Client: The target is ubiquitin-conjugating enzyme E2 J2 from Rhabditidae, or possibly one domain of it.

Its sequence is: MAALLDLPPGVSIPPAGSASQAAVRRLQKDYTKLTQDPIDGIRALPNENNILEWHYCLKGSPDTPFAGGYYWGKVIFKENFPWSPPAITMITPNGRFATNVRLCLSISDYHPESWNPGWTVSAILIGLHSFMNENQPAAGSVSGSPQEQKNLASVSKEFNCRYREFRHFFPEFVKEWTGEVPTKNWVD

My starting design, a 68-residue minibinder, is: MKFTEEELRKAIEIELEFPPDIFLEIMGQGIAAGADPEEIVRLAEELAKEKGKDTTPLNSLKEKYLNQ

A model of the two together, with the target as the first chain:
């Protein structure tokens, strides 16, 4: 718990080609806030080579079919953040959202009319986590049964660790799961 | 109206924590995204005064976007 809450700030701030200085400064501030005021069950950090591209990992909520699961995805911010909402995707199979497509959420770029420029990255991540537990359909939702969601939760750690990209962004989880998740199927 | 007064107030309150040159850039991006320049200037002056911040940099917004 404490070690995960104290993730090093460590994102070098490359210009992301198109990212404004203002967006970079705001995202740096939001990252500092996230590390100072961690959210239980949520980890996130920007790509060190592109501060507009963030990776998140959500721990499935207790008393849901997602319990015990770990769900990796991306939040892609626009050049003019905070004035435009981000695109949000989930990578880990989960039975709630289709993978690797933009999710239609009130906090995402599918609903710019609902976007609040006062939302921090922490607020966005909390909203995503909460929305995963709701049954409200949206574009990008799938009709997974609770049993399918439970099955996917049970293999989510192995799925995530298979990919070098996950191991790069969340090495603390890979270390924590040593001996629990087989390494023979890892992809580089 | 692209953003409500409450939404703009929250956003401006966050962005006022940055140095003036960064704050002014962010406000310009908000105006380009459809925020009302008169509302942004009014709210920024109100919030800056509440926080004891210098309002002089806001003259740049007035000149650029309100023809003052």
């Amino acid at each position: 718990m404490a070690a995960l809450l104290d993730l090093p700030p460590g994102v070098s701030i490359p210009p992301a080609g198109s990212a404004s200085q203002a967006a970079v400064r705001r995202l740096q501030k939001d990252y500092t806030k996230l590390t100072q005021d961690p959210i239980d069950g949520i980890r996130a950090l920007p790509n060190e080579n592109n501060i507009l591209e963030w990776h998140y990992c959500l721990k499935g909520s207790p008393d849901t079919p997602f319990a015990g699961g770990y769900y990796w995805g991306k939040v892609i911010f626009k050049e003019n953040f905070p004035w435009s909402p981000p695109a949000i995707t989930m990578i880990t199979p989960n039975g709630r959202f289709a993978t690797n497509v933009r999710l239609c959420l009130s906090i995402s770029d599918y609903h710019p009319e609902s976007w609040n420029p006062g939302w921090t990255v922490s607020a966005i991540l909390i909203g995503l986590h909460s929305f995963m537990n709701e049954n409200q359909p949206a574009a990008g939702s799938v009709s997974g049964s609770p049993q399918e969601q439970k099955n996917l939760a049970s293999v989510s750690k192995e799925f995530n660790c298979r990919y070098r990209e996950f191991r790069h962004f969340f090495p603390e989880f890979v270390k924590e799961w040593t001996g629990e998740v087989p390494t023979k199927n890892w992809v580089d | 109206m692209k953003f409500t007064e409450e939404e703009l107030r929250k956003a401006i309150e966050i962005e006022l924590e940055f140095p003036p040159d960064i704050f002014l850039e962010i406000m310009g991006q908000g105006i380009a995204a459809g925020a009302d320049p008169e509302e942004i200037v009014r709210l920024a002056e109100e919030l800056a005064k509440e926080k004891g911040k210098d309002t002089t940099p806001l003259n740049s917004l007035k000149e650029k976007y309100l023809n003052q």

What is the site like?

Consultant: The target presents a helix bearing Q21, A22 and the positively charged R25, R26 and K29, alongside loops carrying S20, N80, P82, W83 and W115 through G118. The binder meets it mainly with its first two helices and adjoining loops. Every structure and binding effect here is computed, and however believable, none is measured.

Client: What does F3I do, in the binder's opening loop?

Consultant: Predicted affinity decreases sharply. F3 lies against the target's W83 and P117, whereas isoleucine keeps only P117. The binder's M1 picks up W83, but apparently cannot replace an aromatic ring there.

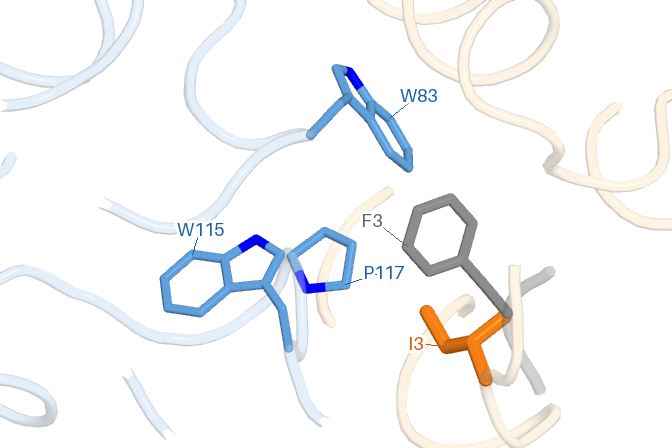
F3I near target W83, W115 and P117, with the old side chain gray, the new one orange and target residues blue. In every panel, a dashed line is a polar contact in that particular model; the text counts only contacts that most of the models share.

Client: And I26M, in helix 2?

Consultant: Predicted binding is improved, and this mutant becomes the parent. Methionine keeps isoleucine's contacts with the target's A22 and W83, including a backbone hydrogen bond to W83, and adds P82. The binder's I22 also gains target A22. An unbranched, flexible side chain may fit this spot more easily.

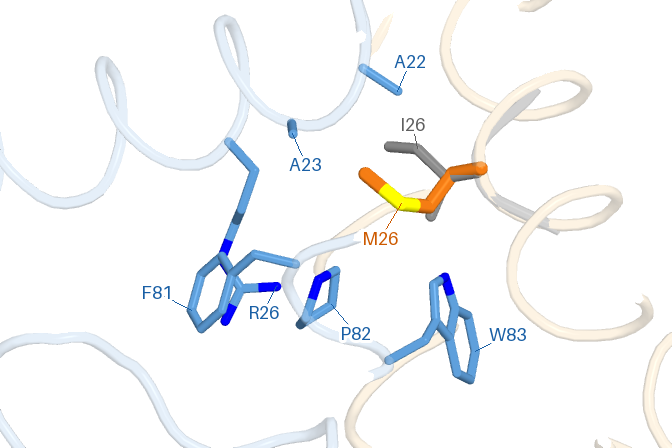
I26M with target A22, P82 and W83.

Client: How does Q29F fare, further along that helix?

Consultant: It is predicted to be very damaging, so the parent stays. The binder's Q29 hydrogen-bonds to target S20. Phenylalanine touches S20 and N80 but cannot make that bond, and seems a poor match for such polar neighbors.

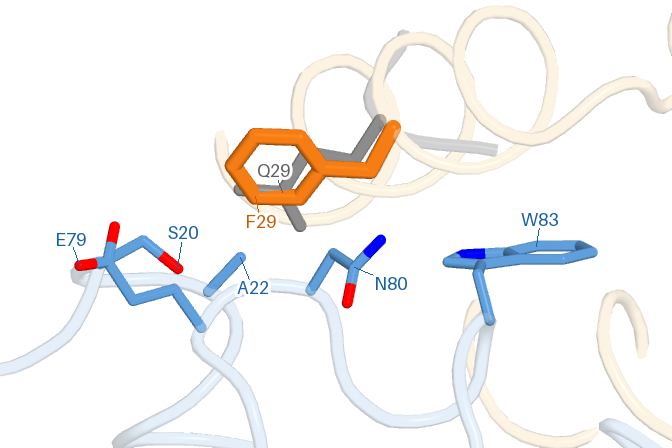
Q29F beside target S20 and N80.

Client: What about E7R, in helix 1?

Consultant: Predicted binding is essentially unchanged, and the swap is not kept. Glutamate rests against the target's N116 and P117. Arginine retains N116, loses P117 and hydrogen-bonds to the backbone of E113 and W115. The gains and losses may simply cancel.

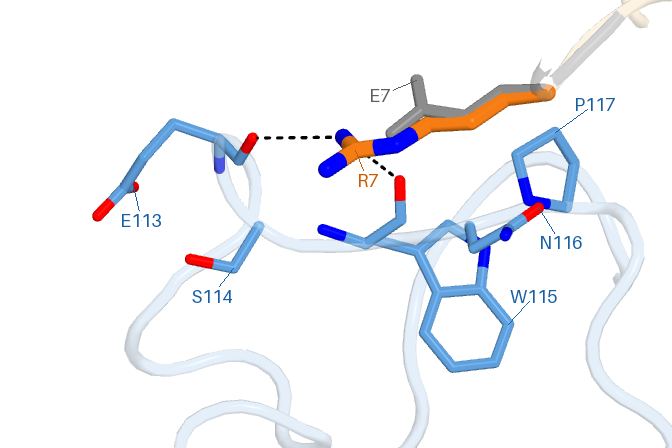
E7R with target E113, W115, N116 and P117.

Client: And K10Q, one turn along?

Consultant: That is predicted to stabilize the complex, and it joins M26 in the parent. Lysine merely touches target G118, while glutamine hydrogen-bonds to N116. Amides pair well with each other, which probably outweighs the binder's E7 losing contact with P117.

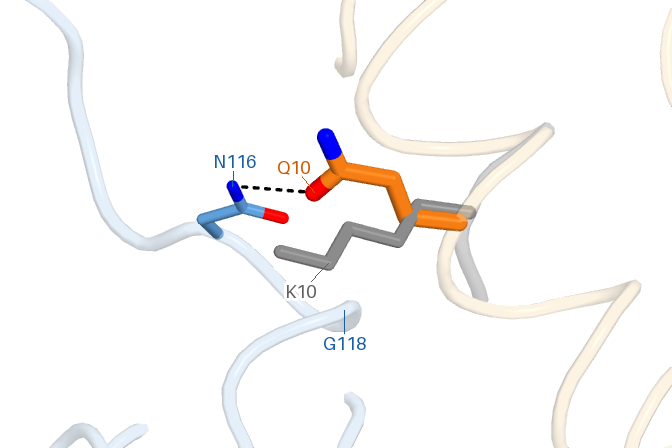
K10Q near target N116 and G118.

Client: What does Q29F do on this parent?

Consultant: Predicted binding is reduced, though less steeply than before, and Q29 stays. The ring again trades the hydrogen bond to target S20 for contact with S20 and N80, while the binder's E7 regains P117. Both backgrounds suggest that this polar bond matters.

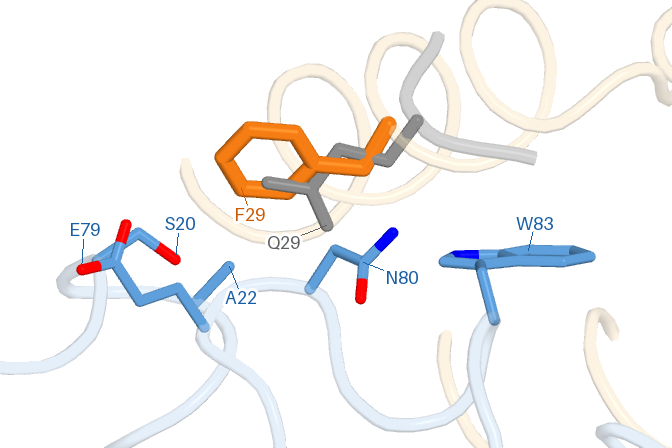
Q29F with target S20, E79 and N80.

Client: How about A33L, in helix 2?

Consultant: It is expected to hurt badly and is dropped. Alanine already touches the target's W83, and leucine reaches N80 as well. The contacts show no obvious penalty, but the larger side chain may crowd the two surfaces.

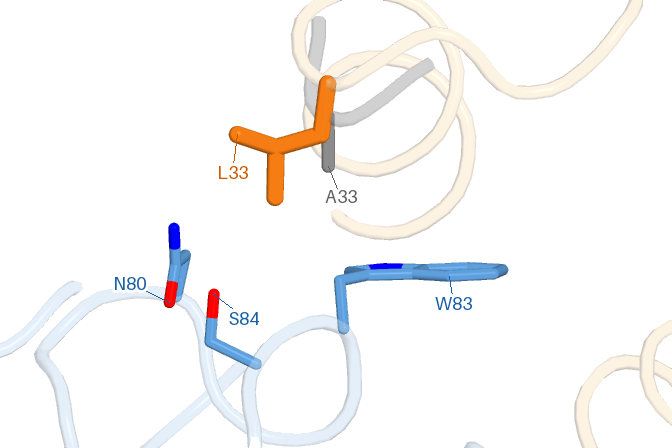
A33L beside target N80 and W83.

Client: And G30A, in the same helix?

Consultant: Predicted affinity decreases, so glycine remains. It only grazes target W83, whereas alanine's methyl group sits against it. Meanwhile the binder's L8 loses W83 and its M1 gains P112. Even a methyl may be enough to shift how the tryptophan is seated.

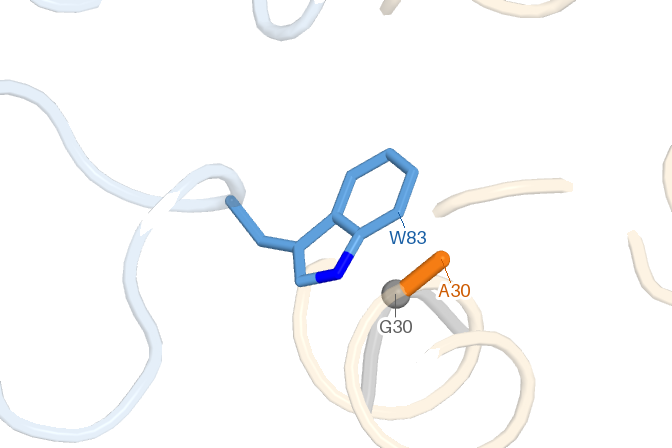
G30A next to target W83.

Client: What happens with M26S?

Consultant: This swap is predicted to be advantageous and is carried forward with Q10. Serine gives up methionine's nonpolar contacts with the target's A22, P82 and W83, but keeps the backbone hydrogen bond and adds another hydrogen bond to W83. The binder's E25 now bonds to the backbone of target Q21 and A22, and its Q29 reaches N80. A small polar residue may let helix 2 settle more snugly.

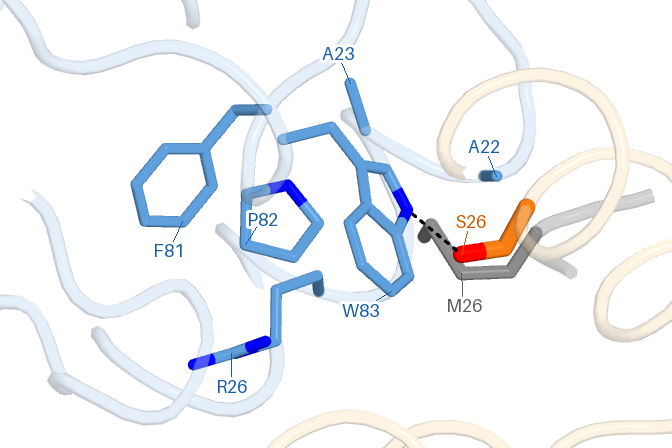
M26S with target A22, P82 and W83.

Client: And I14D, back in helix 1?

Consultant: It is predicted to destabilize the complex, so I14 stays. Isoleucine leans against the target's R26 and K29. Aspartate forms salt bridges with both, plus a backbone hydrogen bond to K29, but the binder's Q10 loses its bond to N116. Despite small gains elsewhere, that loss and the cost of shedding water from a charge may outweigh the bridges.

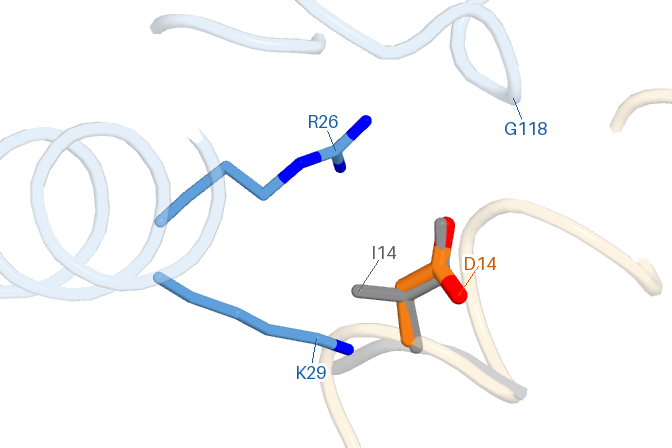
I14D with target R26, K29 and G118.

Client: What about E17D, in that helix too?

Consultant: The swap is predicted to be tolerated, with no clear gain, so the parent keeps E17. Either acid forms a salt bridge with target K29, and the binder's P19 now touches R25. The flexible lysine can probably accommodate both lengths.

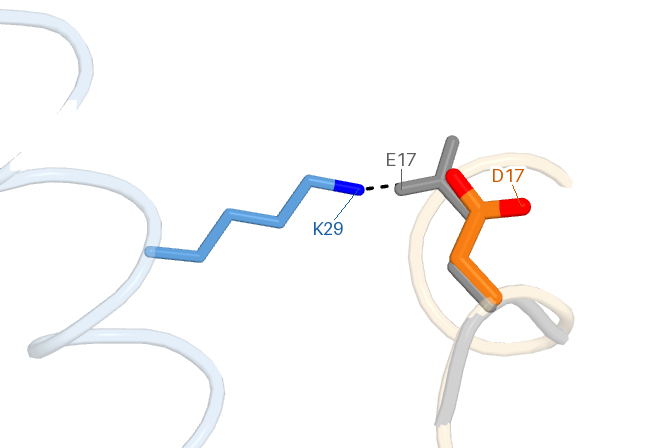
E17D facing target K29.

Client: How does F3Y compare?

Consultant: Predicted affinity holds about level, and F3 is retained. Tyrosine preserves the contacts with target W83 and P117 and adds a hydrogen bond to the W83 backbone. Taken with F3I, this suggests that the ring does the work and the hydroxyl adds little.

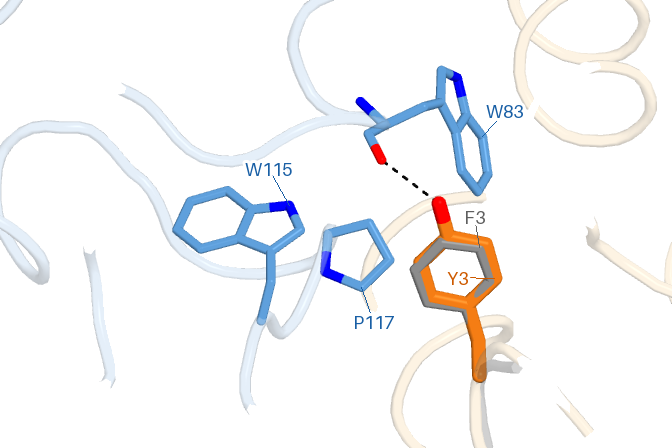
F3Y near target W83 and P117.

Client: And S26E?

Consultant: Predicted binding is greatly reduced, so serine stays. Glutamate keeps the backbone bond to target W83 and touches A22, but serine's extra hydrogen bond disappears. So do the binder's E25 bonds and its Q29 contact with N80, although its I14 and M27 each pick up a contact. Since the similarly long methionine does reasonably here, burying a charge is probably part of the cost.

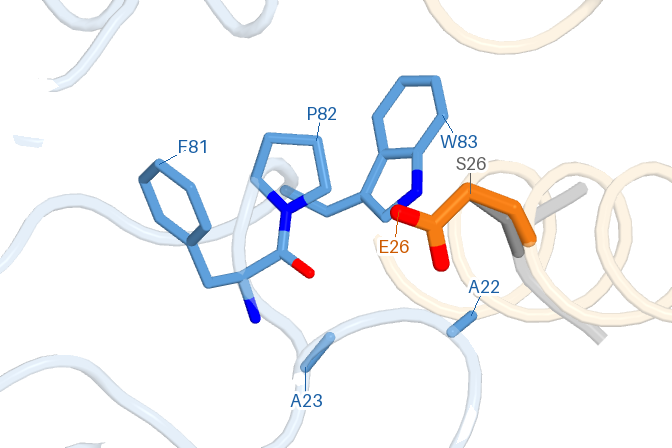
S26E with target A22, P82 and W83.

Client: What does L8F do, in helix 1?

Consultant: It is expected to hurt and is not adopted. Both side chains touch target W83, and the binder's F3 gains W115. The contacts don't explain the decline, though a second ring near F3 may fit awkwardly.

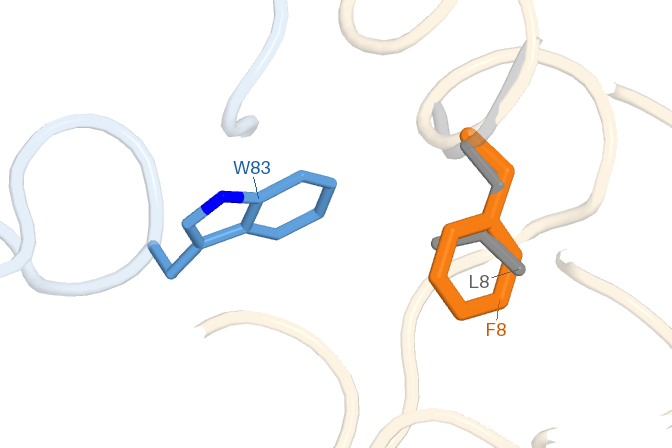
L8F beside target W83.

Client: And F18L, in the loop after helix 1?

Consultant: Predicted binding is about the same, so the parent stands. Phenylalanine lies across the target's R25, R26 and K29, and leucine keeps both arginines. The binder's E17 makes further contact with K29, while its E25 loses the bond to Q21. Nonpolar contact with the arginines seems sufficient without a ring.

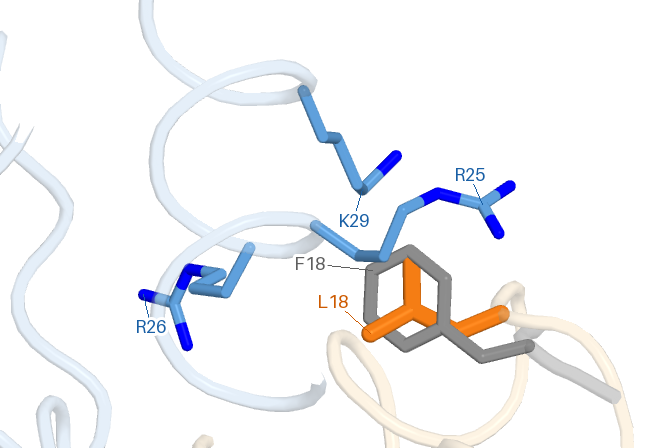
F18L with target R25, R26 and K29.

Client: Which design comes out best overall?

Consultant: The one carrying K10Q and I26S, the latter reached through methionine. Its predicted binding is greatly improved over the start, and its interface is modelled with confidence.

Its sequence is: MKFTEEELRQAIEIELEFPPDIFLESMGQGIAAGADPEEIVRLAEELAKEKGKDTTPLNSLKEKYLNQ

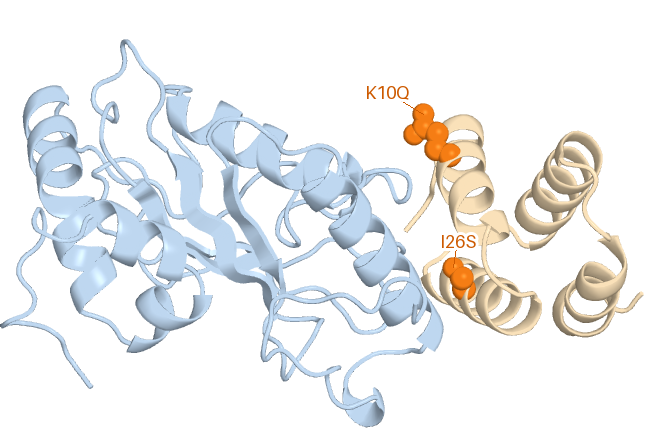
The final complex, with the target pale blue, the binder pale orange and side chains that differ from the start as orange spheres.

Client: So what does this target want from a binder?

Consultant: The predictions favor a close fit around target W83: an aromatic ring at binder position 3, leucine over phenylalanine at 8, glycine at 30, alanine at 33, and a small hydrogen-bonding serine at 26. They favor glutamines at 10 and 29, bonding to the target's N116 and S20.

Along the target's positively charged helix, they favor nonpolar side chains at binder positions 14 and 18. Either acid serves at 17 opposite target K29, and the binder's untested E15 pairs with R26. Position 7 accepts glutamate or arginine.

They argue against extra bulk at 8, 30 or 33, a negative charge at 14 or 26, losing the ring at 3, and putting one at 29.